# Side-chain changes in a minibinder designed against SoxAX subunit A

Target, subunit A of the SoxAX cytochrome complex from Oceanospirillaceae: MKTIKSMLLGAAFAVLSQTGMAAESGFTLETVNPEADRLALQAFYQERFAGVPLEDYVNGIYAIDPPSRKQWDALEEFPPYEFDLEEGEELFNTPFANGKGYADCFENGGIGIRQNYPYWNAEQGSIKTLEQEINECREQNGEQPLKWKKGDVAKISAYMAWTSRGKPFDIKIPENDPRALQAYLDGKKFFYSKRGQLNLSCANCHLQGSRLYIRADLPGPMLGHPTHFPVVRSKWGEIGTLHRRYEGCHRDTRSVPLPPQSDEFRKLEYFQTYMSNGLIVNGPGARK

Starting design, a 92-residue minibinder: SEEEAQESFFEYMGIDDPDDADEDDLFFLSYGKALAKAGAHITWPPENDFEFEDDPDDPDVERFPYEDPKTGKTKVARVRKDDEGNFIAEQI

Predicted complex (target, then binder):
């Protein structure tokens, strides 16, 4: 926190030009109010990209970069994930060997509930992602778990996201369990923490660096990032999960990788998705 | 050894079948294998983030200081990328 005591002042506006970039975001590591953080993030983007409606942020970089949007609109006429959706629906509706199915593990039969993930599970004392619950459902019913980053888990996740299209995210931080707030704050800290050989944080690229070229890369906004996963990326040639993308970001900054579904990545997802509350599910998506 | 580096990395990342490694897994694995071949030992996860020194004579080479466990002396592994993006260790 850089605020001198408030008094006066004279130096106030001169300071603005030199070191205030984090303070201009409207939230910092020192705030502990998730809803205030969410509103401050929205205000940051409304100021930075005037004229972009908040609801467009479910489209990621394409909300804030018109040249990229034009190319993406053409791609979405024949979305690369159409086959993955068909296969995901088939997988979702295929009973396990014991005669049970995914519908037996999820509220509302697993339909129209993707917007409630990730959530705090007080009994286990942990964040639960959709992919974790897909595999827990399988294991509880005698099936082998699926790999975390791609393949069938991503296809099933894509189908479940599709059944939630248009529903707003509503991630909860239960007030009666302080461990849930701590999980949010840990994810926030992870987002702001610089790491790796390049000494960069998630925020450096996806908050301060949104739509600014970093060499050949054009980072998308943090707001809305989880809302369009799982995605087919041109670079992958296949559908993949959010945590697969997180590992790629660690590679890009030469940071030590974390396993998919690590405590750190689950808390990061919790933080990022809470920050996107009120935006609609827009997964599966297509990205470059 | 390079085999030990692969086993350690796969255990850390939860990769049961080597064919399930994706492009990012292979990137990190090639780095660990290159260091192992050069005589540096990396455990997964490393205690510190990756820290390289630029080689003063070759901008495509990065230097990784480590302590030789047998002698206690500081050694330097040299790591470069080949044309395919894989790390290759060079003996110092």
């Amino acid at each position: 926190m850089k605020t001198i005591k408030s008094m006066l002042l004279g130096a106030a506006f001169a300071v603005l030009s030199q070191t205030g970039m984090a303070a201009e975001s409207g939230f910092t590591l020192e705030t502990v109010n998730p809803e205030a953080d969410r509103l401050a993030l929205q205000a940051f983007y409304q100021e930075r990209f005037a004229g972009v409606p908040l609801e467009d942020y479910v489209n990621g970089i394409y909300a804030i970069d018109p040249p990229s949007r034009k190319q993406w609109d053409a791609l979405e006429e024949f979305p690369p994930y159409e086959f993955d959706l068909e296969e995901g629906e088939e997988l979702f509706n295929t009973p396990f060997a014991n005669g049970k199915g995914y519908a037996d593990c999820f509220e509302n039969g697993g339909i129209g509930i993707r917007q409630n993930y990730p959530y705090w599970n007080a009994e286990q004392g942990s964040i639960k992602t959709l992919e974790q619950e897909i595999n827990e459902c399988r294991e509880q019913n005698g099936e082998q778990p699926l790999k975390w980053k791609k393949g069938d888990v991503a296809k099933i996740s894509a189908y479940m996201a599709w059944t939630s299209r248009g529903k707003p995210f509503d991630i909860k931080i239960p007030e009666n369990d302080p461990r849930a707030l701590q999980a949010y704050l840990d994810g926030k800290k992870f987002f702001y923490s610089k790491r790796g050989q390049l000494n960069l944080s998630c925020a450096n690229c996806h908050l301060q660096g949104s739509r600014l070229y970093i060499r050949a890369d054009l980072p998308g906004p943090m707001l809305g990032h989880p809302t369009h996963f799982p995605v087919v990326r041109s670079k992958w040639g296949e559908i993949g999960t959010l945590h697969r993308r997180y590992e790629g970001c660690h590679r890009d900054t030469r940071s030590v990788p974390l396993p998919p579904q690590s405590d750190e990545f689950r808390k990061l997802e919790y933080f990022q998705t809470y920050m996107s509350n009120g935006l609609i599910v827009n997964g599966p998506g297509a990205r470059k | 050894s390079e085999e030990e580096a692969q086993e350690s990395f796969f255990e850390y990342m939860g990769i049961d079948d080597p064919d399930d490694a994706d492009e990012d897994d292979l990137f990190f694995l090639s780095y660990g294998k290159a260091l192992a071949k050069a005589g540096a030992h990396i455990t997964w996860p490393p205690e510190n983030d990756f820290e390289f020194e630029d080689d003063p004579d070759d901008p495509d080479v990065e230097r990784f200081p480590y302590e030789d466990p047998k002698t206690g002396k500081t050694k330097v592994a040299r790591v470069r990328k080949d044309d395919e993006g894989n790390f290759i260790a060079e003996q110092i």

The site comprises a helical stretch of the target from R244 to T253, the following loop from R254 to P260, and loop segments around K149 and Q197. It offers basic side chains, exposed backbone and nonpolar patches. In the text, residues numbered above 92 belong to the target and the rest to the binder.

All structures and effects described here come from computational prediction, and none has been measured. Each step changes the running best, initially the starting design, and is judged against it.

## The second helix and its surroundings

The first step, F28I/N48T, is predicted to bind far worse. F28, in the second helix, originally rests against target R251 and P257, while the loop residue N48 only grazes V256. The variant cannot be placed reliably on the target, so its contacts are unknown. Losing the broad aromatic face is a plausible cause, although N48T may contribute.

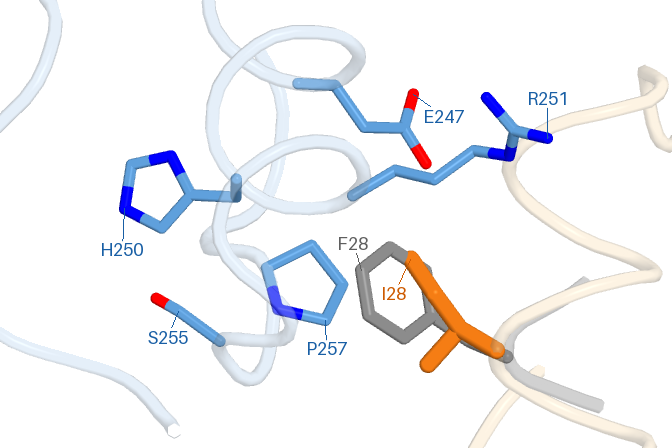
Close-up of F28I near target R251 and P257, with the old side chain in gray, the new one in orange and target residues in blue. These views use one predicted model apiece and draw its polar contacts as dashes; a bond that most other predictions lack is treated as absent in the text.

E62Q is predicted to be roughly neutral and is not kept. On the second strand, glutamate forms a salt bridge with target R254, whereas the uncharged glutamine hardly reaches it. This ion pair appears to add little, as is common for salt bridges exposed to water.

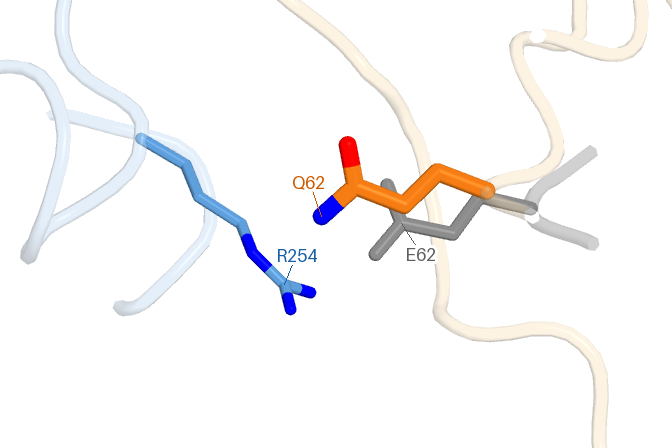
E62Q beside target R254, with the old binder laid onto the new pose.

A21L/I88V is predicted to bind better and becomes the running best. Position 21, in the loop before the second helix, only brushes target K150 as either alanine or leucine. Position 88, on the fourth strand, makes no lasting contact in either form. These contacts do not explain the gain.

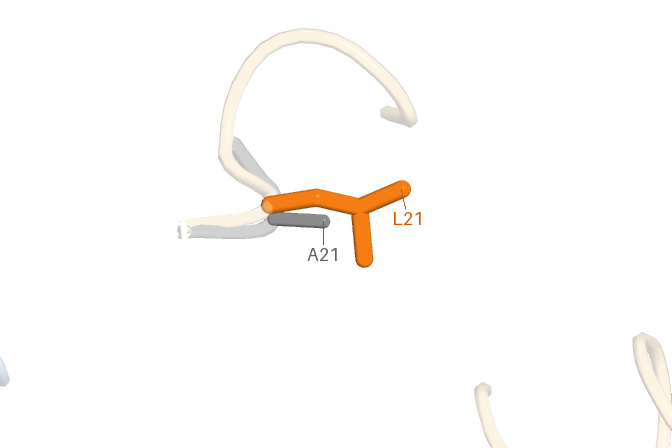
A21L, with no target residue near enough to be drawn.

F28Y/K75F gives a better predicted binder, and both changes are carried forward. Tyrosine keeps the ring against target R251 and P257 and adds hydrogen bonds to the backbone of R251 and S255, although the contacts F28 had by now made with E247 and H250 lapse. Nearby, F50 gains a backbone hydrogen bond with R254, and F52 reaches L198. Position 75, on the third strand, remains off the interface. A hydroxyl that satisfies exposed backbone is the likelier explanation, but the pairing leaves the credit uncertain.

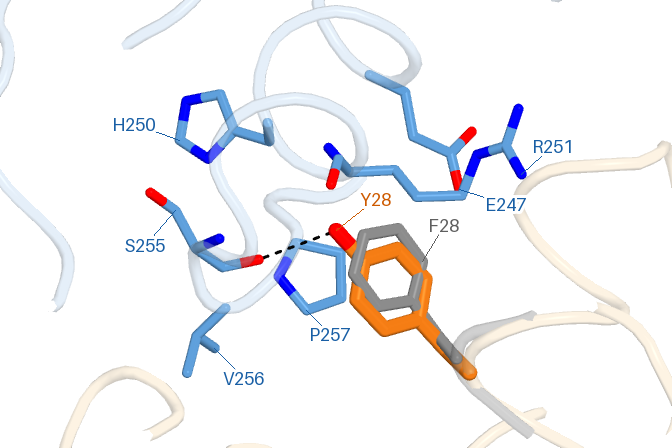
F28Y among target R251, S255 and P257.

## The acidic stretch and the loops

With D25N/F64W, the design is predicted to bind much more weakly. D25, in the second helix, forms a salt bridge with target K149 despite lying near the like-charged E247; asparagine makes only glancing contact with either. Neighboring L21 loses a backbone hydrogen bond to K150, and D24 loses one to G248. On the second strand, tryptophan lies against R254 as F64 did. The missing charge seems to loosen this region, though the bulkier ring could also matter.

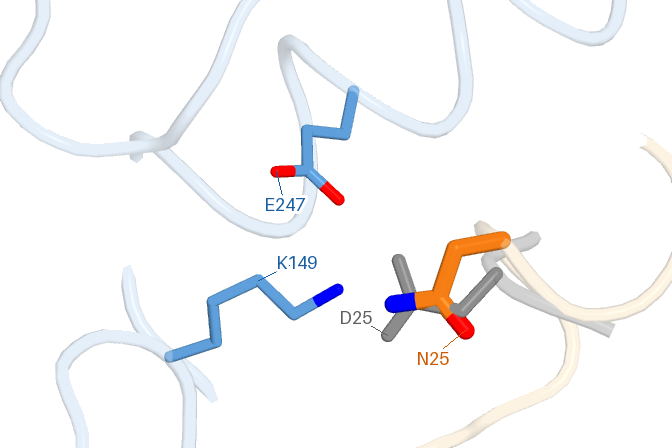
D25N beside target K149 and E247.

F9M/Y28Q is predicted to be severely deleterious. F9, in the first helix, had only skimmed target P257, whereas Y28 supplied both ring contact and hydrogen bonds. No dependable arrangement of the complex emerges for the variant. Glutamine can form hydrogen bonds but has no ring, which suggests that polarity alone is insufficient at position 28. F9M may also disturb the binder's own packing.

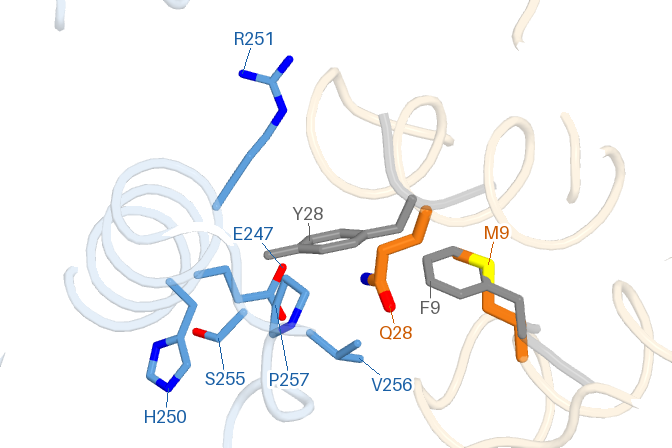
Y28Q and F9M, with target R251, S255 and P257.

D49L/F64Q is a poorer predicted binder. The loop residue D49 had hydrogen-bonded to the backbone of target G196 and V256, and F64 had lain against R254. Neither replacement stays in touch with the target. The backbone bond from F50 to R254 and the salt bridge from E84 to R251 also disappear. Leucine cannot make side-chain hydrogen bonds and glutamine offers arginine no ring, so either change could be responsible.

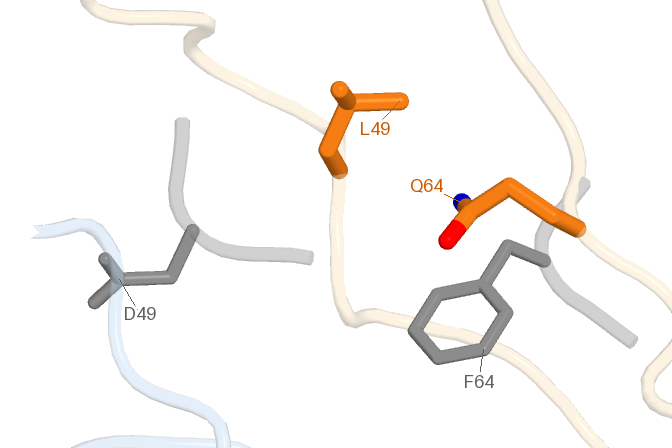
D49L and F64Q, with the old binder laid onto the new pose and no target residue close enough to show.

L21A, which restores the starting residue, is predicted to bind worse. The backbone hydrogen bond from position 21 to target K150 fades to a marginal contact, and the bonds from D49 to V256 and F50 to R254 are lost. This single change shows that the predictions prefer leucine here. Since the K150 bond uses the binder's backbone, the side chain may act indirectly, by shaping the loop.

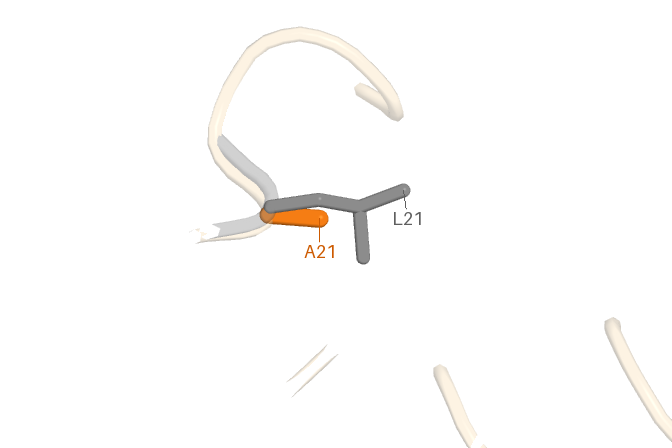
L21A, with no target residue within drawing range.

G85I is predicted to be beneficial and enters the running best. Neither residue at this loop position engages the target consistently. F50 gains contact with target S255 but loses its bond to R254, while D49 lets go of S255 and V256. Replacing glycine may stiffen the loop beside E84, but the contacts themselves do not account for the improvement.

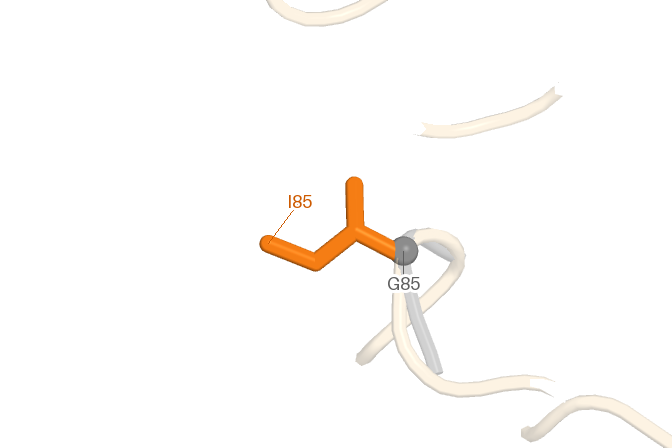
G85I, with no target residue close enough to appear.

## The region around target R251 and R254

D24E/Y28L is predicted to be very harmful. In the second helix, the longer glutamate keeps the salt bridge that D24 makes with target R251 but loses the hydrogen bond to the G248 backbone. Leucine retains contact with P257 alone, giving up R251 and the hydrogen bonds that tyrosine made to the backbone of H250, R251 and S255. Both changes thus weaken contacts around R251, and their shares cannot be separated here.

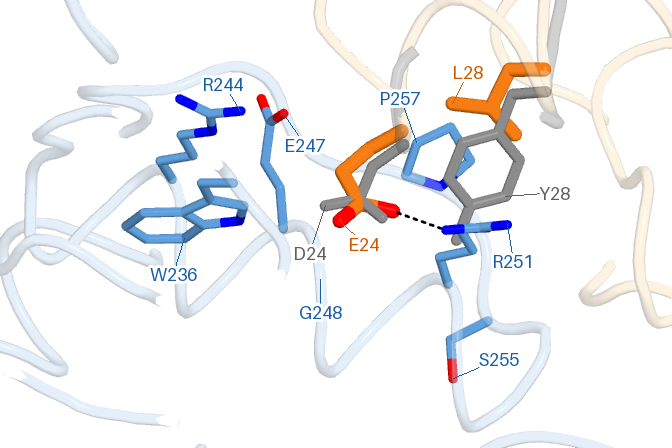
D24E and Y28L around target E247, G248, R251 and P257.

The E11K/P65I variant is predicted to bind more tightly and takes over as the running best. Position 11 in the first helix and position 65 on the second strand are away from the target before and after, and D24 even loses its bond to G248. Isoleucine generally suits a strand better than proline, so an effect on the binder's fold is possible, but the contacts offer no explanation.

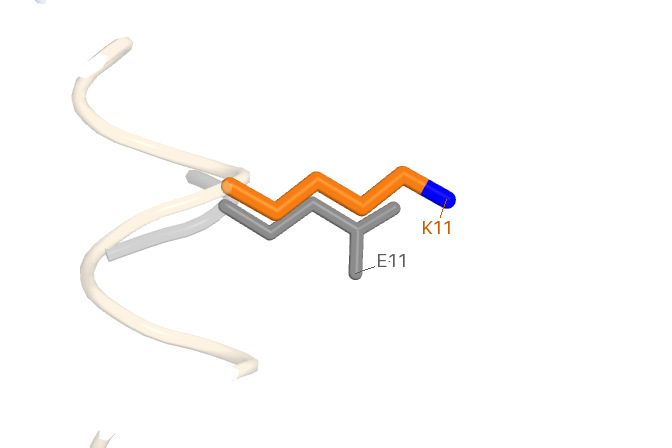
E11K, with no target residue nearby to draw.

For E84K, the prediction is far weaker binding. From its loop, E84 lies against target R251 and forms salt bridges with both R251 and R254. Lysine removes these and puts a positive charge near R251, while F27 loses contact with R254. New bonds from E23 and D24 do not compensate. Charge reversal beside the arginines is the most direct explanation.

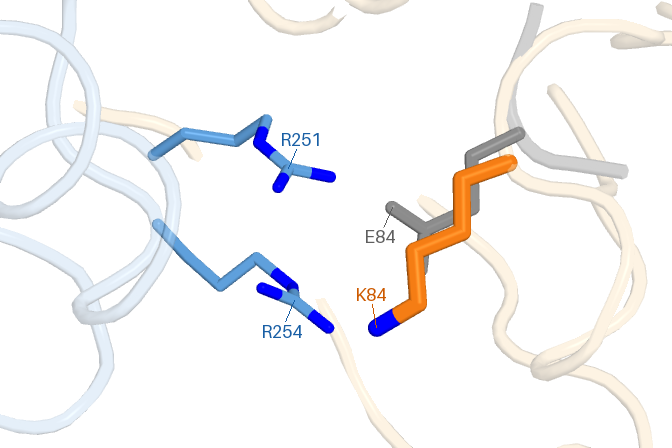
E84K facing target R251 and R254.

L21K/Y28W is predicted to bind worse. As with alanine, lysine at position 21 leaves only a faint contact with target K150. Tryptophan still covers R251 and P257 but lacks tyrosine's hydrogen bonds to the backbone. The decline is milder than in the steps with nonaromatic residues at position 28, consistent with a preference for a ring, although each step includes a different second change.

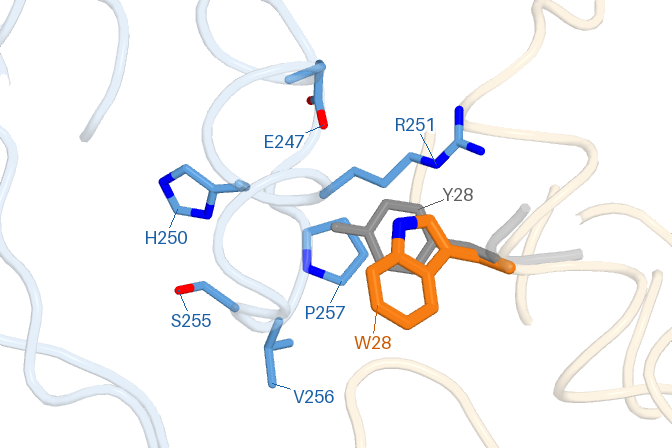
Y28W among target R251, S255 and P257.

F27I/F52Q yields a much poorer predicted binder. F27, in the second helix, spans target R251 and R254, whereas isoleucine reaches only R251. On the first strand, glutamine keeps the contacts of F52 with Q197 and R254 but loses L198 and a backbone hydrogen bond to Q197. Flat rings probably suit these arginines and the nonpolar L198 better, though neither change is tested alone.

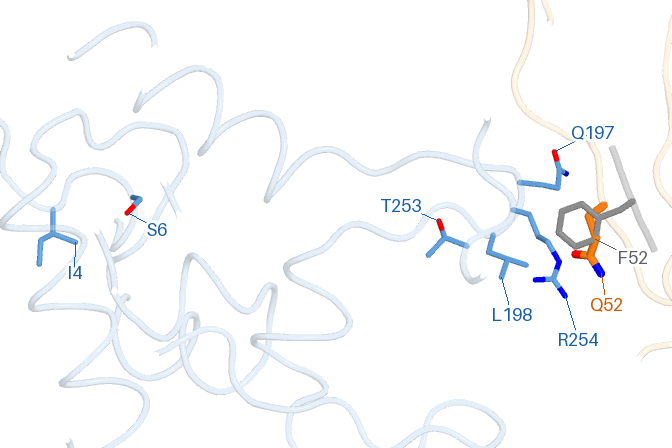
F52Q near target Q197, L198 and R254.

D24E on its own is predicted to be deleterious. Glutamate touches target E247, G248 and R251 but no longer forms the salt bridge with R251. The bridge survived in D24E/Y28L, where the G248 bond was lost instead, so the extra methylene seems to misplace the carboxylate in both settings. That earlier, larger decline suggests an added cost from Y28L, although the backgrounds differ.

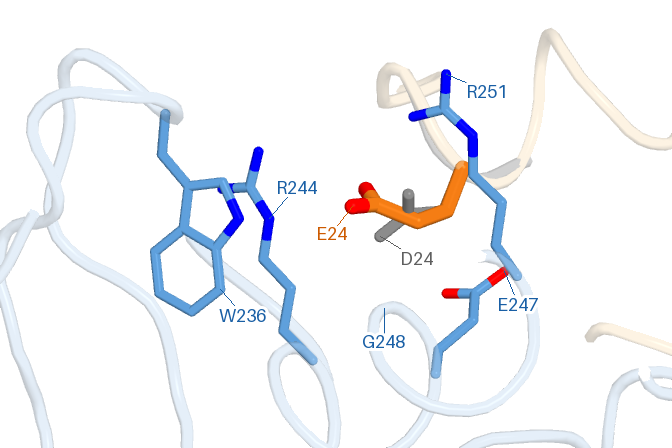
D24E beside target E247, G248 and R251.

## The resulting interface

The best design overall carries E11K/A21L/F28Y/P65I/K75F/G85I/I88V. It has a confidently modelled interface and is predicted to bind far better than the starting design.

Its sequence is: SEEEAQESFFKYMGIDDPDDLDEDDLFYLSYGKALAKAGAHITWPPENDFEFEDDPDDPDVERFIYEDPKTGKTFVARVRKDDEINFVAEQI

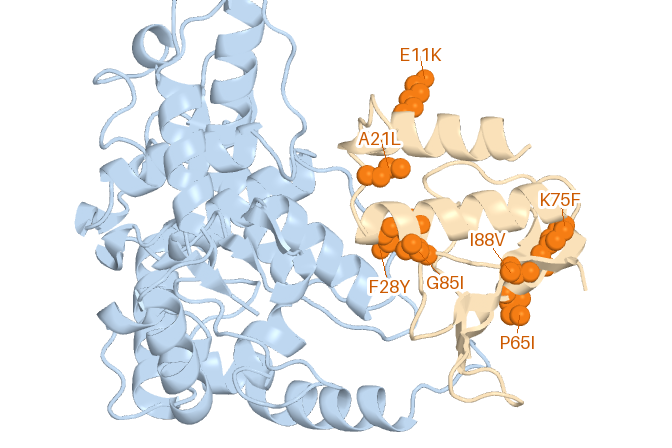
The final complex, with the target in pale blue, the binder in pale orange and the side chains that differ from the start as orange spheres.

The predictions favor a binder that surrounds target R251 and R254 with acids and aromatic rings. Single changes support a short aspartate at position 24, glutamate rather than lysine at 84, and leucine rather than alanine at 21. The charge at 62 appears dispensable.

Paired changes, which are less conclusive, point to tyrosine at 28, with its ring against R251 and P257 and its hydroxyl toward the target backbone. They also support phenylalanine at 27, 52 and 64, and aspartate at 25 and 49, facing K149 and G196 respectively. Y12, M13, W44, P46 and F50 cover the target's R254–P259 loop, and D20 and D22 pair with K147, K149 and R244, but none of these is tested. Positions away from the interface also affect the predictions, for reasons the contacts do not reveal.

On this evidence, a design should avoid placing positive charge beside the target's arginines, lengthening the acid at 24, neutralizing the acid at 25, or replacing the interface rings with aliphatic or amide side chains.